# Mutations in an antibody Fv against a glutaredoxin domain-containing protein

The target was a glutaredoxin domain-containing protein from Nitrososphaerota, or possibly one domain of it: MTVIFYGYKRCKTSREVEKALRKHGVELRFIDILSEPPSREVLTDLFKKYGIEGIVRRGKEDAKKVFEAWGLDGLLESLRREPGRLIRPIVIKGGEIYAGKDALSIIRPKNRGAGEE

The starting Fv, numbered sequentially along each chain, was: VH: QVQLVESGPGRVKPSQTLSLTCTVSGDSIDSVDAGWNWIRQPAGKELEWIGRIYYMDYTRYNPSLKSRVTISVDRSKNEFSLTLNSVTAADTAVYFCGRTNSGNRLDYWGQGTLVTVSS VL: AIQMTQSPSTLSASVGDRVTITCRASQDISIRFAWYQQKPGKAPKLLIYDASKLQSGVPTRFSGSGSGTEFTLTISSLQPDDFASYYCQQRLGAYTFGRGTKVEIK

Backbone model:
Amino acid sequence: MTVIFYGYKRCKTSREVEKALRKHGVELRFIDILSEPPSREVLTDLFKKYGIEGIVRRGKEDAKKVFEAWGLDGLLESLRREPGRLIRPIVIKGGEIYAGKDALSIIRPKNRGAGEE
Amino acid sequence: QVQLVESGPGRVKPSQTLSLTCTVSGDSIDSVDAGWNWIRQPAGKELEWIGRIYYMDYTRYNPSLKSRVTISVDRSKNEFSLTLNSVTAADTAVYFCGRTNSGNRLDYWGQGTLVTVSS
Amino acid sequence: AIQMTQSPSTLSASVGDRVTITCRASQDISIRFAWYQQKPGKAPKLLIYDASKLQSGVPTRFSGSGSGTEFTLTISSLQPDDFASYYCQQRLGAYTFGRGTKVEIK
């Protein structure tokens, strides 16, 4: 199953998550988040799961001000214009979205199939 | 069609707590696209915004009222509420609930409920 | 807080008149500005948002202009349904409203 991976090659967290997912056999479609930022629809889903503070890595106070003045539409447009401010990586598997190291839950067993220890 | 309906007591005694509820239909209180507002208008005076609650309980209050105001949601009833402490006669007004959309536009209003603060 | 100074307080006009209402913000609010209409005993109705954009269902005789600190609502040809109070609102920070303009029959 191919997983969409918005990352940045010079980002430590992106590299760590990418390596871990590939090591566990996850096939990734890597997209450079700085040159091809996620769509408004993807960022809306990310906001639903993580909120403002969870999706902004840099300039959280400015992001809150933008949200208060311009709503969700304004916040997401501002982040798409400066995608370096977004949390990364952003990972999409089968309609589920993950941010940062939370994406490692993709390879962590939740079912009984892996057993306990 | 989004509708908002205010409910609560029409009279509150000075120093007591005013509590109002807004029942929302045609939209979900958990909508990521919406903010849920309280606004009031004393007789013959300008509108005064009280505060707003967004998805994940993000709140913003009018600084002049912040120390006395709480806005909260009841997701099981699709409602949001206003609590205003220590009321005085100056808090007598028509209270409206309202929805802002994802562009922060206050596009739907309830019809309002009069609250009188008197002995 | 951002103060909104609205003028005039009352305006007498006849059907067919061109009506202009102004509002000034105490600081630059860009286009984060709206106009509302309110009739007695009813909730305000959004007319104009983002200073110049017409809300759905609002007649085209209403128009708004301005940015920064100065804003204008214009009714190009006053109709009987337009005798009401009009309020401006800033939407940059904690919302604040003007004191209103009552448009009355002459």

All structures and changes in binding described here were computed, and none was checked by experiment.

## Heavy S102Y and light R32T

Heavy Ser102, in CDR-H3, made backbone hydrogen bonds with target Leu72 and Asp73, plus a further bond to Asp73. Light Arg32, in CDR-L1, bonded to the backbone of target Ala69 and lay against Trp70. With tyrosine and threonine in their places, predicted affinity fell. No reliable pose emerged, and either disturbed set of bonds could have been responsible.

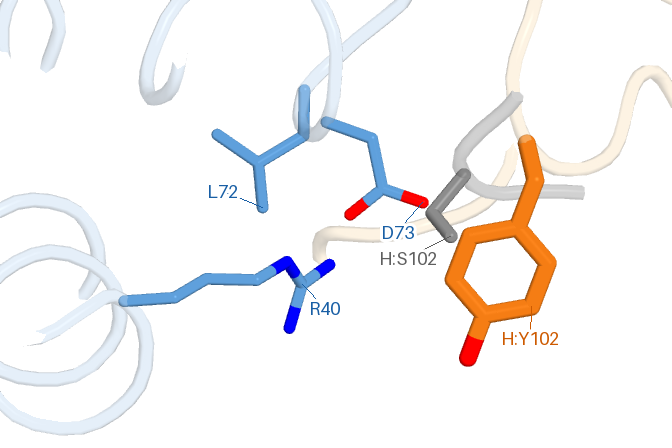
Heavy S102Y beside target Arg40, Leu72 and Asp73, with the old side chain gray, the new one orange and target residues blue. These views use one predicted model apiece and draw its polar contacts as dashes; a bond that most other predictions lack is treated as absent in the text.

## Heavy G103L and light S30D

The starting design remained the working design. Its heavy Gly103 grazed target Trp70 and Asp73, while light Ser30 had no steady contact. The variant carrying leucine and aspartate was predicted to bind more weakly and could not be placed with confidence. Leucine may have crowded CDR-H3, although its effect was not separated from the added charge.

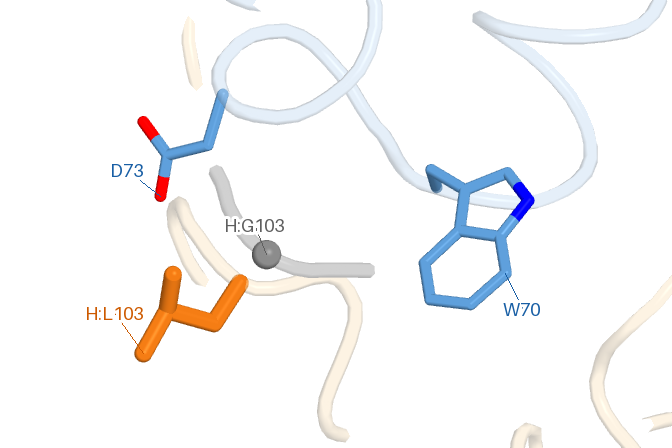
Heavy G103L, overlaid on the earlier pose, with target Trp70 and Asp73.

## Heavy Y55D and light L92F

Heavy Tyr55, in CDR-H2, rested on target Lys48 and hydrogen-bonded to its backbone. Light Leu92, in CDR-L3, only brushed target Glu68 and Ala69. Substituting aspartate and phenylalanine weakened the modelled interaction and left the pose uncertain. Aspartate might complement a lysine's charge, but it probably lacked the reach and surface of tyrosine.

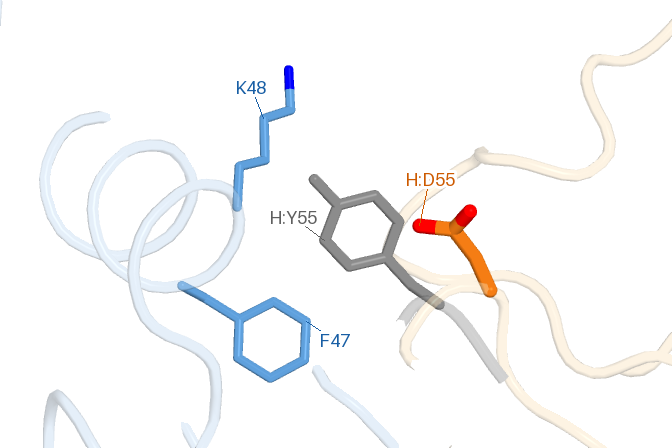
Heavy Y55D, overlaid on the earlier pose, with target Phe47 and Lys48.

## Heavy Y54R and Y55M

This variant replaced heavy Tyr54, which packed against target Phe67, with arginine, and heavy Tyr55, the partner of target Lys48, with methionine. Predicted binding was weaker. No dependable pose was found, perhaps because two flexible chains could not reproduce the flat surfaces of the rings.

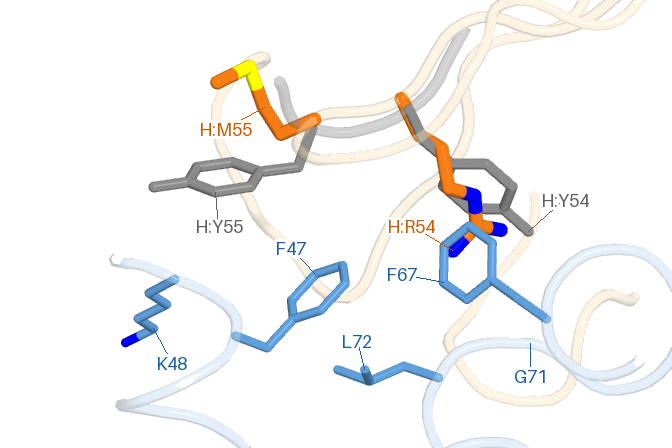
Heavy Y54R and Y55M, overlaid on the earlier pose, with target Phe47, Lys48, Phe67, Gly71 and Leu72.

## Heavy Y54E

Here glutamate alone replaced the heavy-chain tyrosine lying against target Phe67. The mutation was expected to hurt, and the binding geometry was unresolved. A carboxylate is a poor partner for a phenyl ring, suggesting that the hydrophobic contact mattered.

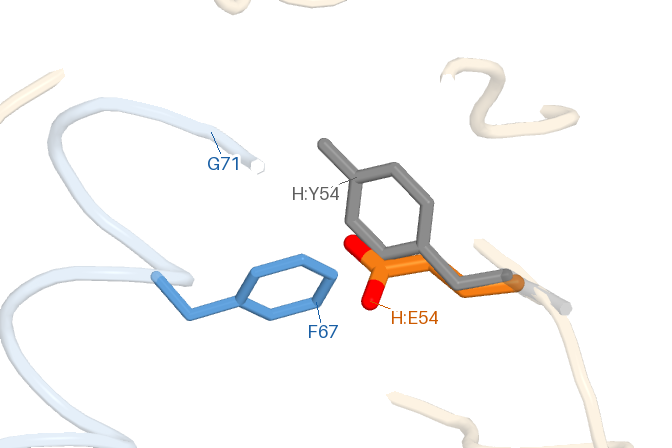
Heavy Y54E, overlaid on the earlier pose, with target Phe67 and Gly71.

## Light R32I

Light Arg32, which contacted target Trp70 and the Ala69 backbone, became isoleucine. Predicted affinity dropped, with no trustworthy pose. Like the earlier threonine, isoleucine is short and uncharged, so arginine's long reach and hydrogen-bonding tip were probably useful.

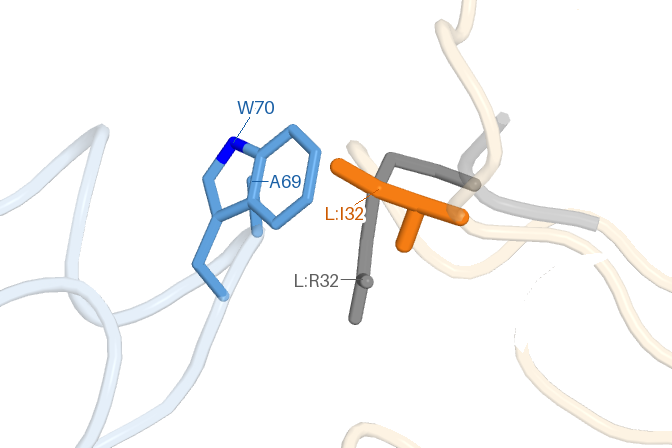
Light R32I, overlaid on the earlier pose, with target Ala69 and Trp70.

## Heavy Y54F and Y58T

Phenylalanine kept the ring of heavy Tyr54, which faced target Phe67. Threonine replaced heavy Tyr58, which touched target Phe47 and Ile52 and bonded to the Ile52 backbone. The modelled interaction became weaker, and placement was unreliable. Losing the ring at 58 was the more drastic change, but the missing hydroxyl at 54 could also have contributed.

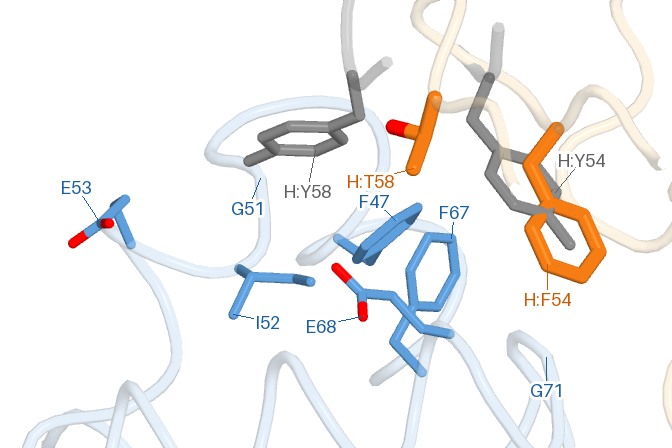
Heavy Y54F and Y58T among target residues including Phe47, Ile52, Phe67 and Glu68.

## Heavy Y55L

Leucine was tried alone in place of heavy Tyr55, the residue lying along target Lys48. This variant was predicted to bind more weakly and yielded no convincing pose. Together with the aspartate and methionine variants, it suggested a need for both the ring and a hydroxyl able to reach the target backbone.

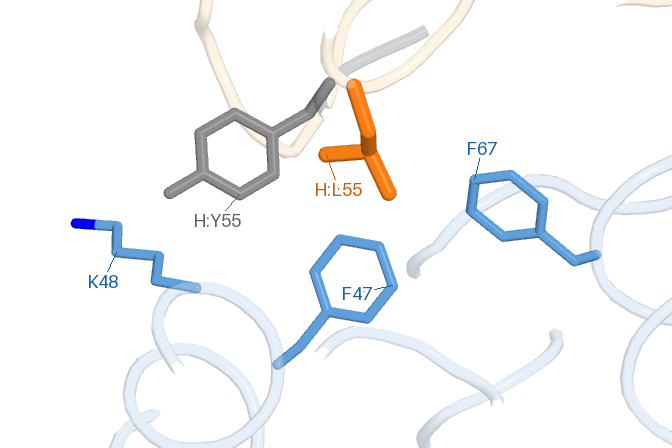
Heavy Y55L, overlaid on the earlier pose, with target Phe47, Lys48 and Phe67.

## Heavy V32Q and R60Y

Heavy Val32, in CDR-H1, sat against target Phe47, Lys48 and Leu72, and heavy Arg60, in CDR-H2, formed a salt bridge with target Glu68. Changing them to glutamine and tyrosine lowered predicted affinity. The pose was undetermined. A polar amide may have suited valine's largely hydrophobic site poorly, though neither mutation was isolated.

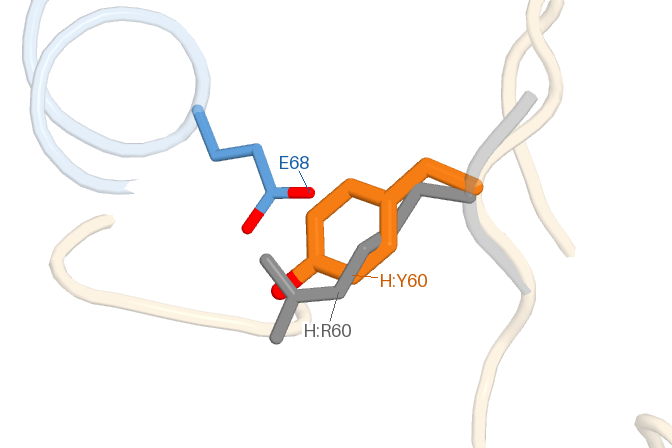
Heavy R60Y, overlaid on the earlier pose, with target Glu68.

## Heavy D33F and light I31E

Still in the starting design, heavy Asp33 made only glancing contact with target Arg40 and Leu72, and light Ile31 leaned on target Trp70. With phenylalanine and glutamate installed, predicted binding was stronger, and the variant became the working design.

Heavy Phe33 packed against target Thr44 and Leu72, and the backbone of heavy Gly103 gained a hydrogen bond to target Asp73. Light Glu31 had no steady contact. The added hydrophobic surface was a plausible source of the gain, but the two mutations were only tested together.

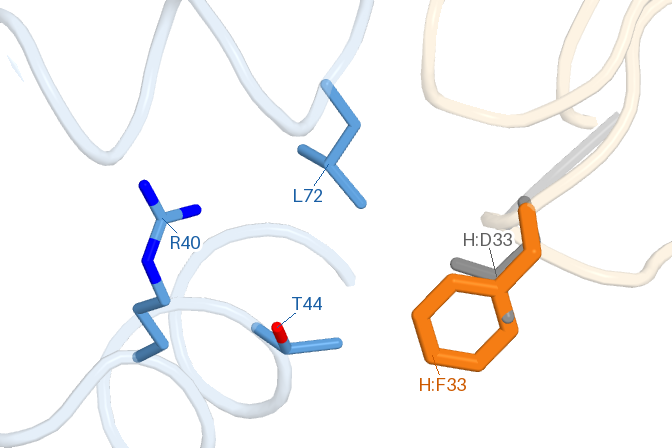
Heavy D33F with target Arg40, Thr44 and Leu72.

## Light S30Y

Light Ser30, which had no consistent partner on the target, became tyrosine. Predicted affinity rose, and the mutation was carried forward.

The new ring settled against target Trp70, which also gained a hydrogen bond from light Glu31 and packing from light Leu92. Tyrosine apparently helped the light chain enclose the indole, reaching a surface that serine could not.

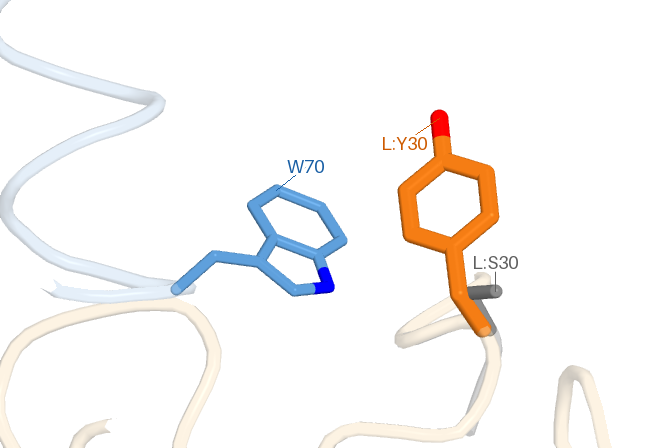
Light S30Y with target Trp70.

## Light L92I and G93V

Light Leu92, now touching target Trp70, became isoleucine, and light Gly93, at the fringe of target Glu68, became valine. The modelled interaction was much weaker, so neither was kept.

Light Ile92 contacted target Ala69 and Trp70, light Val93 remained peripheral, and heavy Tyr58 lost contact with target Phe47. These shifts did not explain so large a decline. Two adjacent β-branched residues may have strained CDR-L3.

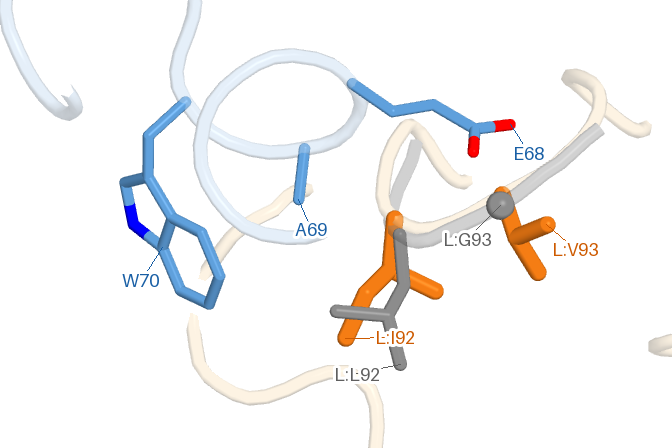
Light L92I and G93V with target Glu68, Ala69 and Trp70.

## Heavy Y54F and light L92Y

In the working design, heavy Tyr54 touched target Phe47 and Phe67, and light Leu92 adjoined target Trp70. The variant with phenylalanine and tyrosine was predicted to bind far more weakly, and no credible pose was obtained. A ring at light 92 may have been too bulky. However, Y54F had also appeared in an earlier weakened pair, so the cause remained ambiguous.

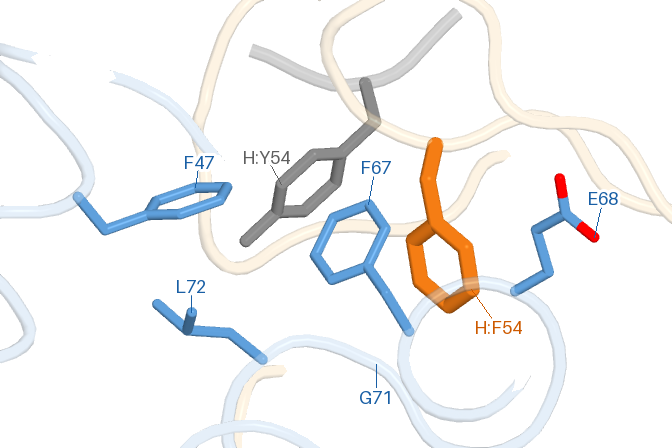
Heavy Y54F with target Phe47, Phe67, Glu68, Gly71 and Leu72.

## Heavy R60D and light Y30L

Aspartate replaced heavy Arg60, the salt-bridge partner of target Glu68, and leucine replaced light Tyr30 beside target Trp70. Predicted affinity fell sharply, leaving the pose in doubt. Repulsion between two carboxylates and loss of the aromatic contact were both plausible causes.

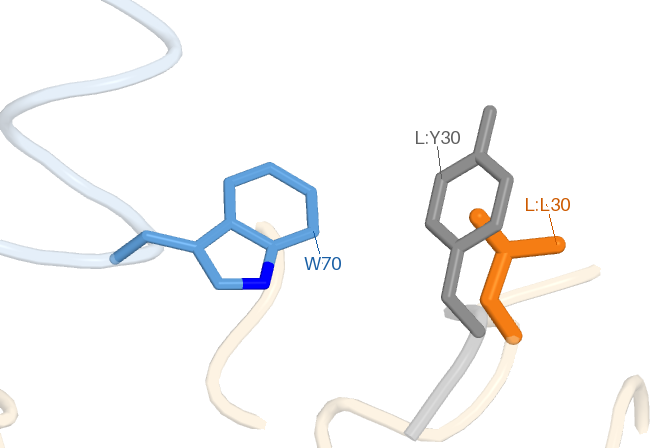
Light Y30L, overlaid on the earlier pose, with target Trp70.

## Heavy R60L and G103S

Heavy Arg60, paired with target Glu68, became leucine, while heavy Gly103, whose backbone bonded to target Asp73, became serine. The variant was predicted to bind more tightly and became the working design.

Heavy Leu60 still packed against Glu68, and heavy Ser103 hydrogen-bonded to Asp73. Heavy Tyr58 exchanged its bond to the target Ile52 backbone for one to Glu68, and heavy Met56 reached target Tyr50. Heavy Tyr54 and Tyr58 both lost contact with target Phe47. The salt bridge thus appeared dispensable here, perhaps offset by the new bonds, although neither mutation could be credited alone.

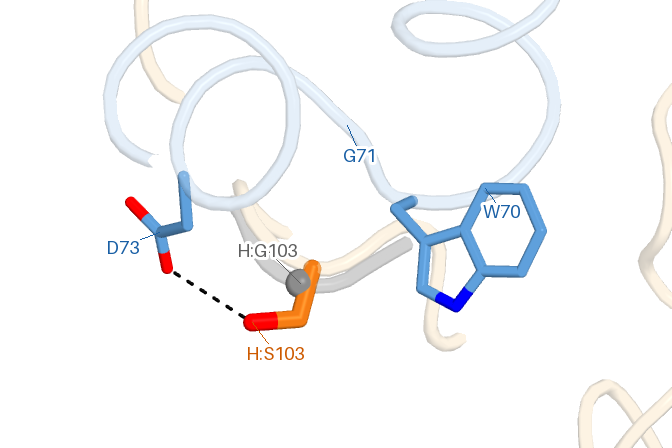
Heavy G103S with target Trp70, Gly71 and Asp73.

## The resulting design

The best design combined heavy D33F, R60L and G103S with light S30Y and I31E. It had a confidently modelled interface and was predicted to bind far more tightly than the starting Fv.

Its sequence was: VH: QVQLVESGPGRVKPSQTLSLTCTVSGDSIDSVFAGWNWIRQPAGKELEWIGRIYYMDYTLYNPSLKSRVTISVDRSKNEFSLTLNSVTAADTAVYFCGRTNSSNRLDYWGQGTLVTVSS VL: AIQMTQSPSTLSASVGDRVTITCRASQDIYERFAWYQQKPGKAPKLLIYDASKLQSGVPTRFSGSGSGTEFTLTISSLQPDDFASYYCQQRLGAYTFGRGTKVEIK

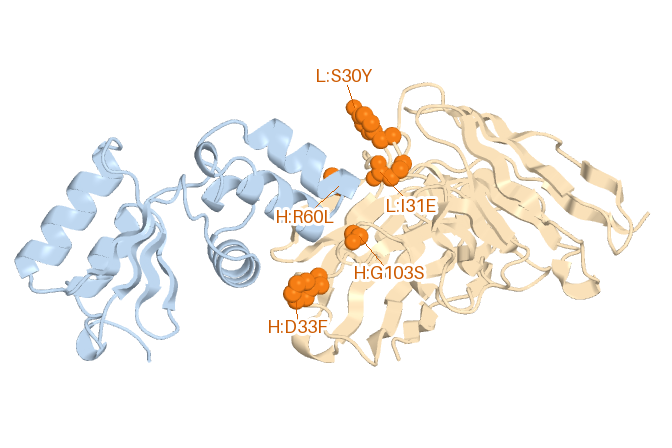
The final complex, with the target pale blue, the binder pale orange and side chains that differ from the start as orange spheres.

## What the target wanted from a binder

The predictions favored enclosing target Trp70, using an aromatic ring at light 30, glutamate at light 31, arginine at light 32 and leucine at light 92. On the heavy chain, they favored hydrophobic residues at 32 and 33 against target Leu72, and tyrosines at 54, 55 and 58 against target Phe67, Lys48 and Ile52. Small polar residues at heavy 102 and 103 suited target Asp73, while heavy Asn104, never varied, bonded to the backbone of target Glu68 and Ala69. Leucine sufficed at heavy 60, beside Glu68.

Single mutations gave the firmest evidence, supporting light Tyr30 and arguing against replacing heavy Tyr54, heavy Tyr55 or light Arg32. Paired mutations argued more tentatively against bulk at heavy 102 and 103, a polar residue at heavy 32, an acid at heavy 60, and aromatic or β-branched substitutions at light 92 and 93.